# Fitting a minibinder to a Prevotella PaaI family thioesterase

An acidic patch, exposed backbone and a leucine-rich tail each ask something different of a binding partner. All three occur at one site on a PaaI family thioesterase from Prevotella, where an 89-residue helical minibinder had to reconcile charge, hydrogen bonding and nonpolar contact. Every structure and binding effect described here was computed, not measured.

Target: MRKISNPFEGKQGYNCFGCCKDNPIGAHMDFYEDGDDIVSFWKPDGNYQGWVNVLHGGIQATLMDEIAGWVVFRKLQLMGVTSKLEVKYKQPVLTTELQLTLRGRILKQVRNLVTIGVTLENSHGEICTEAMALYYLFDEKKSKENGFVGCHLEGDEILL

Starting binder: GEEVLRQADQAIERLRQADKDAYERFAPYLTVLKRYLRENGMGNPALLRDARALFDRYNSAPREELAGVARAPENKARLRDLKKRARDQ

Modelled complex:
């Protein structure tokens, strides 16, 4: 499983809640490629609770939306926007979990619309939450205009 | 025209099945080339011919040699050249 470099690092104005390491209230997610999957390991804490010791459903949705975007960045080498995010909460997630595992992959694509499936697992390997994200893809020109310079594996030779 | 796009999809899938590391490294670039060909390249027979030749190198190679085909310096150079030509159409 290989780490994905952050293509937005150092970009002026970049302060994403999901992935920007300099956002003081951010989730600070890292992303890895595992075949067809994009994977993120995330440790919650009490700052993200909804009910006492329960990870807020909205935070879960935010993490899942973020990894869906990274599936697009890495697999399609484009930017896009979430058109729809549908989340199914199957069981509670505790803020005391040692680690959560998020996995996202492309389920289908029709022209500029891509459907991405995401799962969130607790530290016991149980799928607690599932999501389907419908992404509207920007074309190459618009992606570049929004600062996208490509999404590469850490330490890889860049062929662009 | 659309034959080259099917060849690109086949190359990506063959790479996916043959070698996880090579798939992760090279599939995104093949995806970008396919997109540029579809968007810009359909009116350029020489470009399409050269693209089909590159994809044929992927698609005709034995499974166990496919990662080597992807990593070969000459094929990386072909991929880079084709992407530039297809983008600049």
């Amino acid at each position: 499983m290989r780490k994905i470099s952050n293509p937005f690092e150092g970009k002026q104005g970049y302060n994403c809640f999901g992935c920007c390491k300099d956002n003081p209230i951010g989730a600070h997610m890292d992303f890895y490629e595992d075949g067809d999957d994009i994977v993120s390991f995330w440790k919650p804490d009490g700052n993200y609770q909804g009910w006492v010791n329960v990870l807020h459903g909205g935070i879960q949705a935010t993490l899942m939306d973020e990894i869906a975007g990274w599936v697009v960045f890495r697999k399609l080498q484009l930017m896009g926007v979430t058109s729809k995010l549908e989340v199914k909460y199957k069981q509670p997630v505790l803020t005391t979990e040692l680690q959560l595992t998020l996995r996202g992959r492309i389920l289908k694509q029709v022209r500029n619309l891509v459907t991405i499936g995401v799962t969130l697992e607790n530290s016991h390997g149980e799928i607690c939450t599932e999501a389907m994200a419908l992404y509207y893809l920007f074309d190459e020109k618009k992606s570049k205009e929004n600062g996208f310079v490509g999404c590469h594996l850490e330490g890889d030779e860049i062929l662009l | 025209g659309e034959e080259v796009l099917r060849q690109a999809d086949q190359a990506i899938e063959r790479l996916r099945q043959a070698d996880k590391d090579a798939y992760e490294r090279f599939a995104p670039y093949l995806t970008v080339l396919k997109r540029y060909l579809r968007e810009n390249g359909m009116g350029n027979p020489a470009l399409l011919r050269d693209a089909r030749a590159l994809f044929d190198r992927y698609n005709s190679a034995p499974r166990e040699e496919l990662a080597g085909v992807a990593r070969a310096p000459e094929n990386k150079a072909r991929l880079r050249d084709l992407k530039k030509r297809a983008r600049d159409q």

The starting design, which was the initial running best, met the target mostly through helix 2, with additional contacts from helices 1 and 5. All replacements were in the binder.

## E24D

The bottom line on E24D was far poorer predicted binding. Binder E24, in helix 2, had lain against target E33 and G35, hydrogen-bonding to the G35 backbone and, through its own backbone, to target R74. The mutant could not be placed reliably. Aspartate may have held the negative charge less comfortably beside the target's acidic E33 and D34.

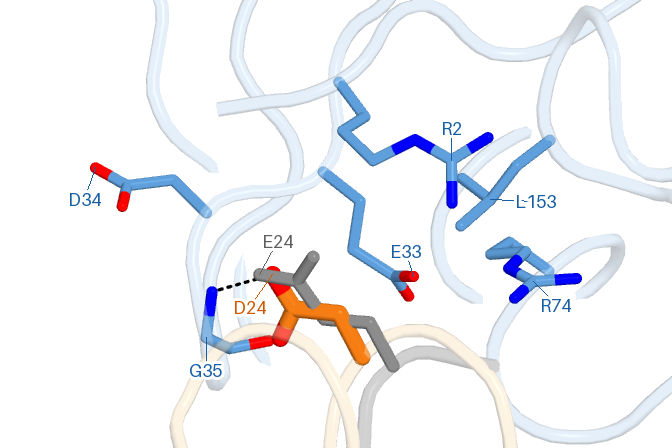
E24D near target E33, D34, G35 and R74, with the old side chain gray, the new one orange and target residues blue. Each close-up shows one of several predicted models, with close polar atoms joined by dashes; the text counts only contacts that most of the models share.

## E24F

When E24F was introduced, the modelled complex was much weaker, with no dependable pose. Phenylalanine removed the like charge beside target E33 and D34, but its ring could not hydrogen-bond to the target's G35 backbone, probably a greater loss.

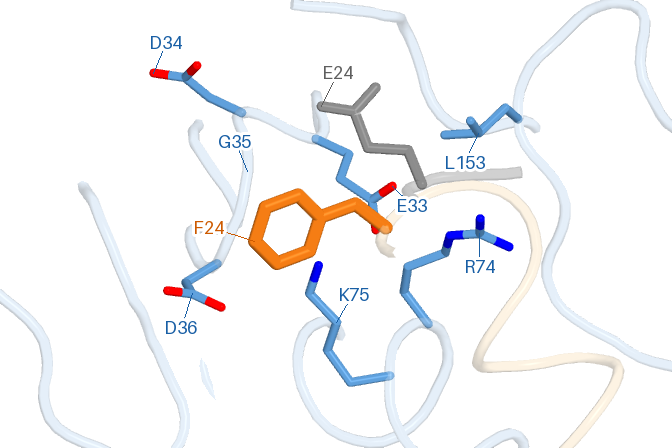
E24F beside target E33, D34, G35 and R74.

## K20Q and E24D

Consider K20Q with E24D, which greatly worsened predicted binding. Binder K20, in helix 2, had formed a salt bridge with target D34 that neutral glutamine could not reproduce. The mutant's placement was uncertain, but E24D alone had done that too, leaving the effect of K20Q unknown.

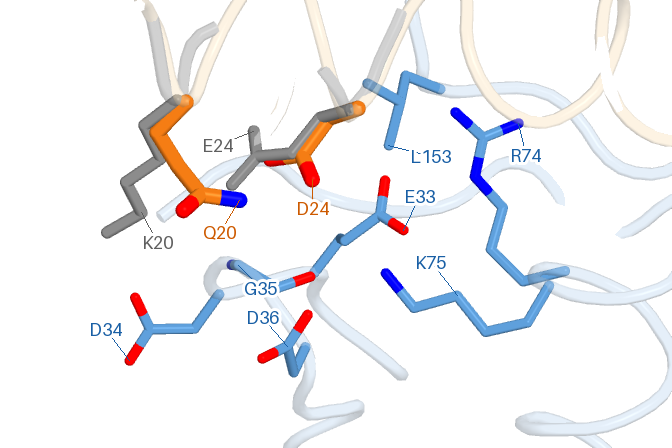
K20Q and E24D laid onto the earlier pose, near target E33, D34 and G35.

## Y29K and K83L

Predicted affinity for Y29K with K83L fell far below the running best, and the binding geometry became unclear. Binder Y29, in helix 2, had hydrogen-bonded to target H152 and rested against L159 and L160, while binder K83, in helix 5, only grazed those leucines. A charge at 29 may have suited this greasy patch poorly, though neither replacement was tested alone.

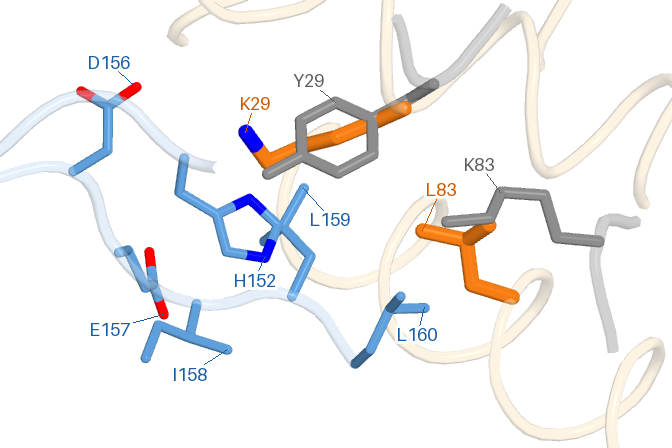
Y29K and K83L near target H152, L159 and L160.

## R25K and K76R

According to the structural model, R25K with K76R sharply decreased binding. Binder R25 (helix 2) had made a salt bridge to target D156, and binder K76 (helix 5) another to target E157. Both charges survived, yet no convincing pose emerged, suggesting that side-chain shape mattered at one or both positions.

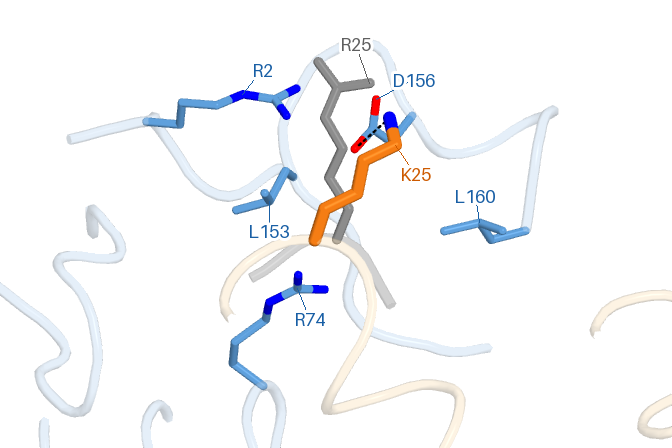
R25K near target R2 and D156.

## R16H and P28D

For R16H with P28D, the verdict was much poorer predicted binding and an unsettled pose. Binder R16, in helix 1, had paired with target D36, and binder P28, in helix 2, had touched target Q77. Shorter, mostly neutral histidine would struggle to keep the salt bridge, while aspartate put a charge at a formerly nonpolar contact. Either could have been responsible.

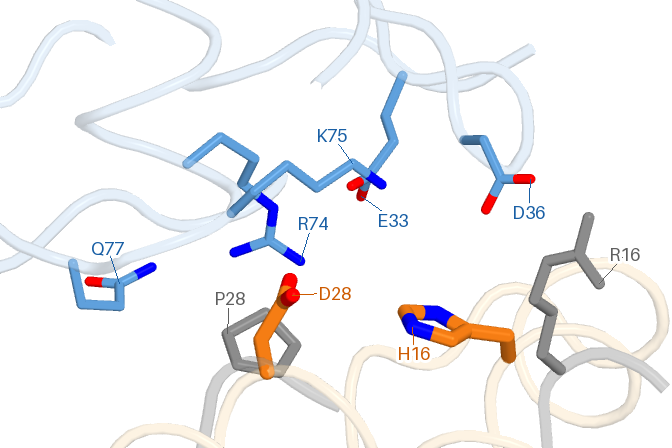
R16H and P28D laid onto the earlier pose, near target D36 and Q77.

## Y29I

With Y29I, the modelled complex was tighter, and this mutant became the running best. Isoleucine gave up tyrosine's contacts with target H152 and L160, keeping only L159. A nonpolar side chain is a reasonable neighbor for leucine, but the reduced contacts did not explain the gain.

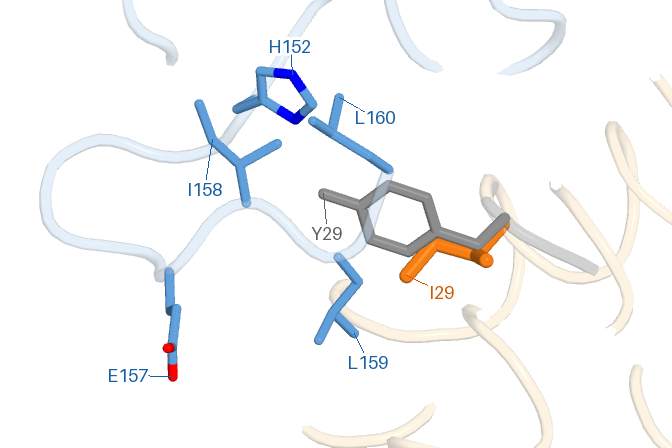
Y29I near target H152, L159 and L160.

## K20F and E24K

Consider K20F with E24K, which left predicted binding far worse and the pose unresolved. Lysine at binder position 24 might have complemented target E33 and D34, but it could not accept a backbone hydrogen bond as glutamate could. Phenylalanine at 20 also forfeited the salt bridge to target D34.

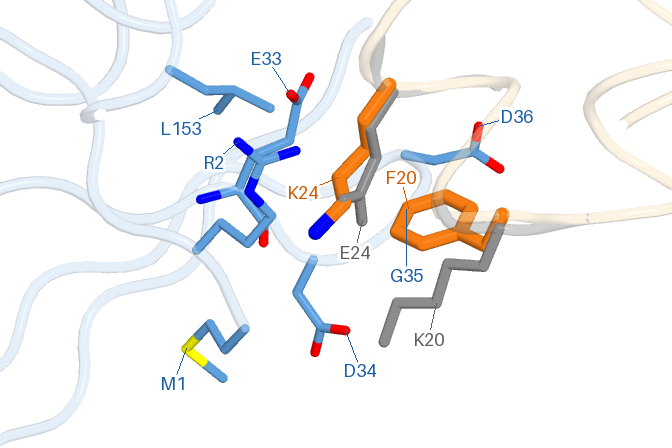
K20F and E24K laid onto the earlier pose, near target E33, D34 and G35.

## A27S and Y36R

Predicted affinity for A27S with Y36R improved on the running best, and both helix 2 replacements were carried forward. Binder Y36 had hydrogen-bonded to target E140, and arginine turned that contact into a salt bridge. Position 27 made no lasting target contact either way. Elsewhere, binder I29 gained contact with target L160, and binder D21 lost its salt bridge to target R2. The new charge pair was a plausible source of the gain, though it was not isolated.

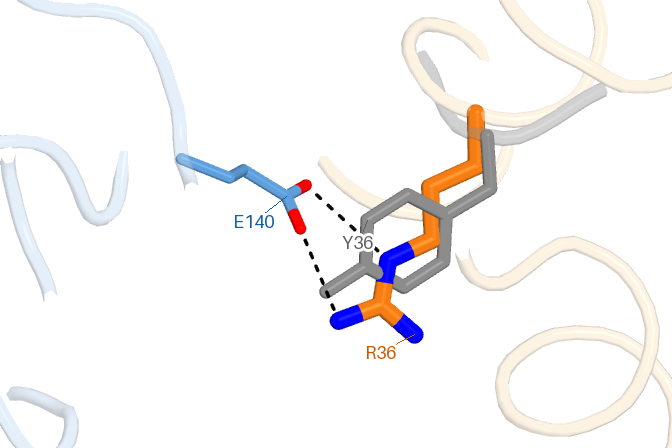
Y36R beside target E140.

## Y23S and K76R

In the structural model, Y23S with K76R greatly decreased binding. Binder Y23, in helix 2, had covered target G35 and D36 and hydrogen-bonded to D36. Serine kept a hydroxyl but apparently lacked the reach. Binder R76 also lost lysine's contact with target L159, so the cost could have come from either replacement.

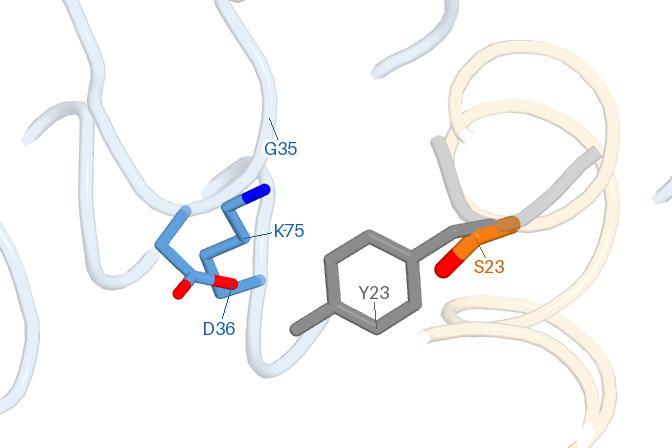
Y23S near target G35 and D36.

## V32D

The bottom line on V32D was far weaker predicted binding, without a trustworthy pose. Binder V32, in helix 2, had nestled against target Q77. Aspartate probably paid a price for shedding water there, with target E140 offering only a like charge nearby.

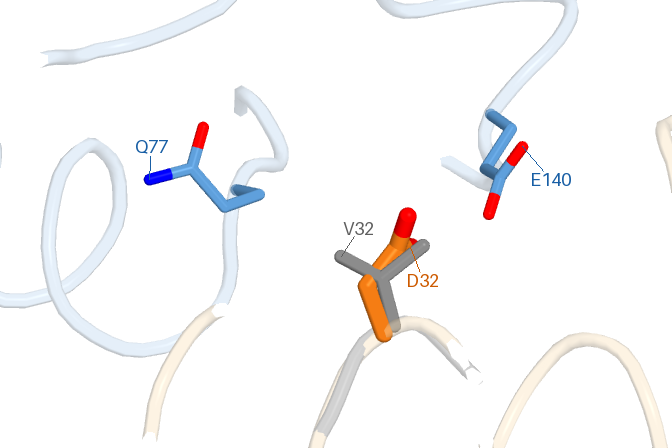
V32D laid onto the earlier pose, near target Q77 and E140.

## E24F and P28L

When E24F and P28L were introduced, the predicted complex was much weaker and its arrangement uncertain. Binder P28 had been touching target R74 in the running best. Since E24F had already been damaging alone, this mutant revealed little about leucine at 28.

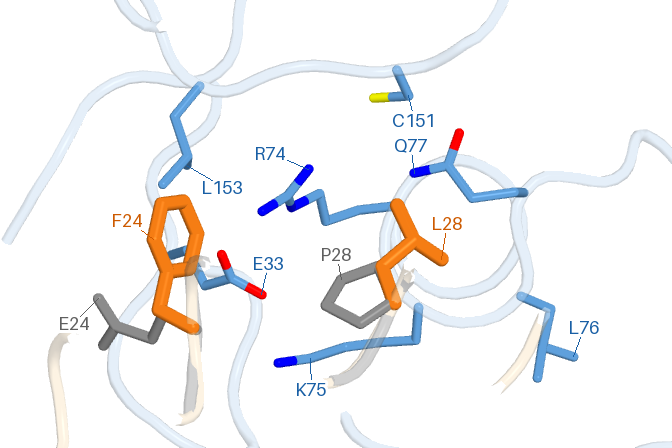
E24F and P28L laid onto the earlier pose, near target E33, R74 and Q77.

## R35E

Consider R35E, which severely worsened predicted binding and left no well-defined pose. Binder R35, in helix 2, had hydrogen-bonded to the backbone of target L76, leaned on L78 and formed a salt bridge with E140. Glutamate could not donate that hydrogen bond and would be expected to repel E140.

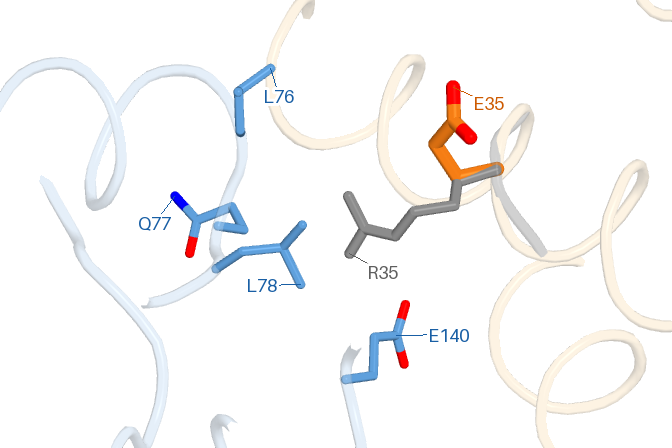
R35E laid onto the earlier pose, near target L76, L78 and E140.

## V32Q and L79Q

Predicted affinity for V32Q with L79Q dropped far below the running best, and the mutant had no clear placement. Binder V32 had contacted target Q77, whereas binder L79, in helix 5, had no consistent target contact. Together with V32D, this hinted that position 32 disfavored polar groups, although L79Q might have disturbed the binder's own fold.

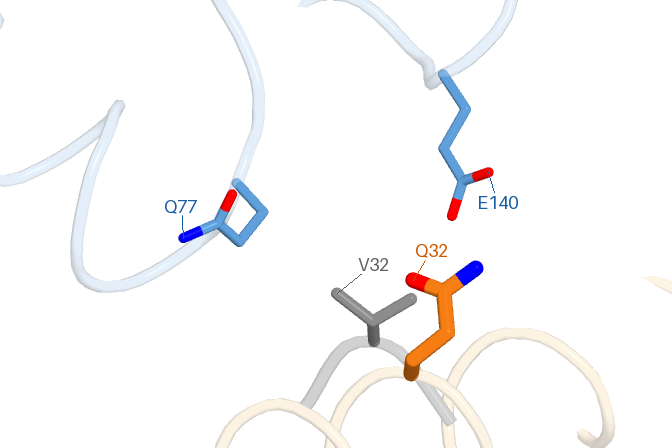
V32Q laid onto the earlier pose, near target Q77 and E140.

## Y23W and P28Y

According to the model, Y23W with P28Y decreased binding. Binder Y28 kept proline's contact with target R74, added Q77 and L160, and hydrogen-bonded to H152. Binder W23, however, touched only target G35 and lost the hydrogen bond to D36. That loss may have outweighed the additions, which also included a restored salt bridge between binder D21 and target R2.

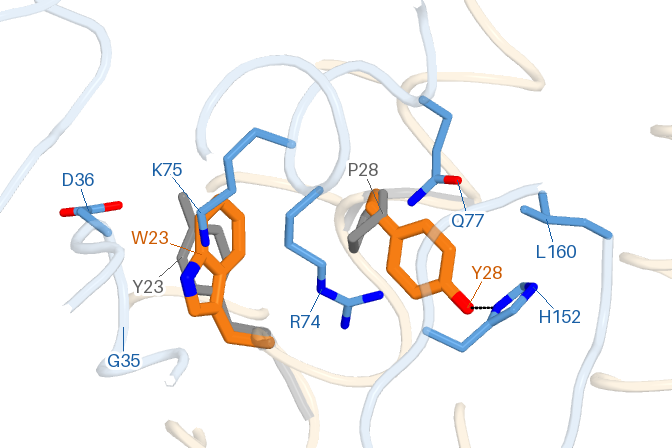
Y23W and P28Y near target G35, D36, R74, Q77, H152 and L160.

## K20R and R36K

For K20R with R36K, the result was far poorer predicted binding. Binder R20 still formed a salt bridge with target D34, though it fitted less closely against it, and binder K36 still paired with target E140. Such small contact changes did not account for so large a decline.

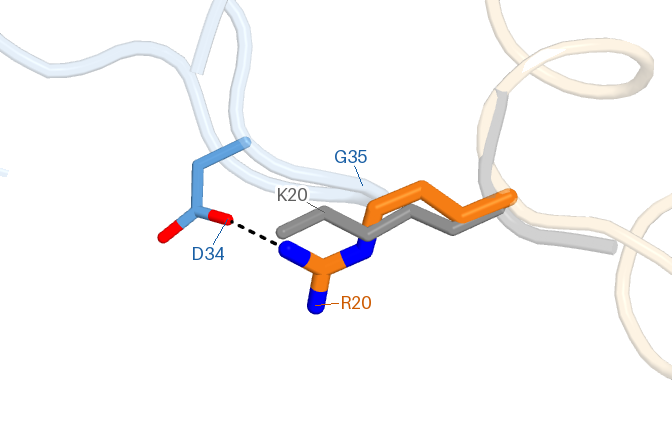
K20R beside target D34 and G35.

## Y23F and E24N

With Y23F and E24N, the modelled complex was weaker. Binder F23 still lay against target G35 and D36 but lacked the hydroxyl that had bonded to D36. Binder N24 shed the like charge and hydrogen-bonded to the backbone of target E33 and G35, while binder K20 lost close contact with target D34. The missing hydroxyl was a plausible cause, though not a separately tested one.

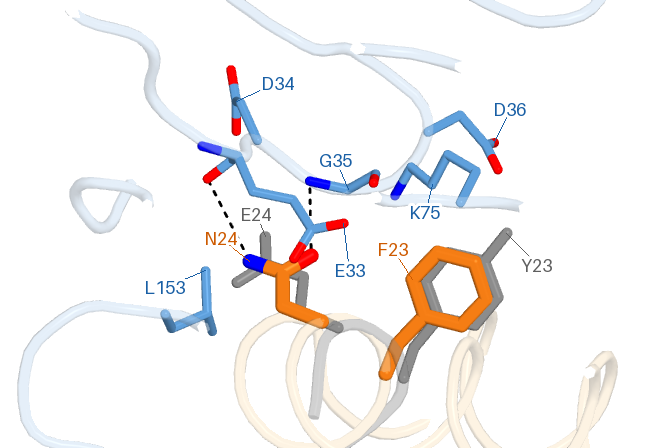
Y23F and E24N near target E33, D34, G35 and D36.

## I29Y and R80D

Consider I29Y with R80D, which improved predicted binding and became the running best. Binder I29 had touched target L160, whereas the restored tyrosine hydrogen-bonded to target R74 and H152 and lay against Q77 and I158. Binder R80, in helix 5, had only brushed target L159, and aspartate made no stable contact. Binder V32 now reached target L160, and binder R87 hydrogen-bonded to its backbone. Since isoleucine had earlier beaten tyrosine, the gain may have depended on R80D or the other intervening replacements.

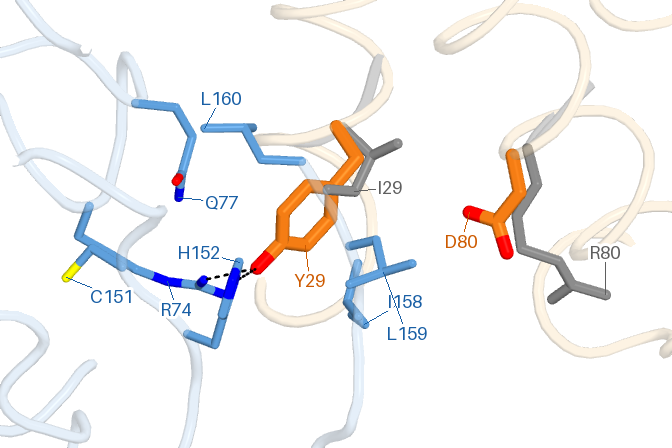
I29Y and R80D near target R74, Q77, H152, I158 and L160.

## The resulting design

That mutant was the best overall, with a confidently modelled interface and far better predicted binding than the start. It carried A27S, Y36R and R80D, with position 29 back to tyrosine.

Final binder: GEEVLRQADQAIERLRQADKDAYERFSPYLTVLKRRLRENGMGNPALLRDARALFDRYNSAPREELAGVARAPENKARLDDLKKRARDQ

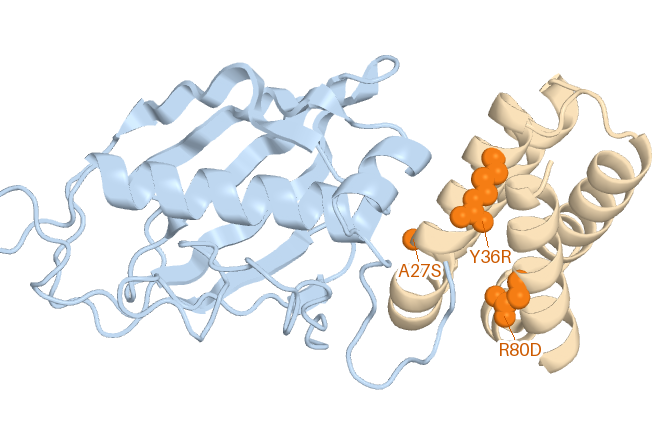
The whole final complex, with the target pale blue, the binder pale orange and side chains that differ from the start as orange spheres.

## What this target wants

The predictions favored a helix 2 that met target acids with positive side chains: K20 for D34, R25 for D156, and R35 and R36 for E140, joined by helix 1's R16 for D36. Of these, only R35 was tested alone. They also favored glutamate at binder position 24, bonded to the target's G35 backbone despite the neighboring acids, and tyrosine at 23, whose ring and hydroxyl together reached target G35 and D36.

Toward the target's tail, the models favored small, nonpolar V32 against target Q77 and L160, and isoleucine or tyrosine at binder position 29, depending on context. Binder K83 and R87 supplied hydrogen bonds to the tail's backbone.

The predictions argued against an acid at binder position 32 or 35, and against aspartate or phenylalanine at 24. They also urged caution with lysine and arginine swaps, since every mutant containing one was predicted to bind far worse.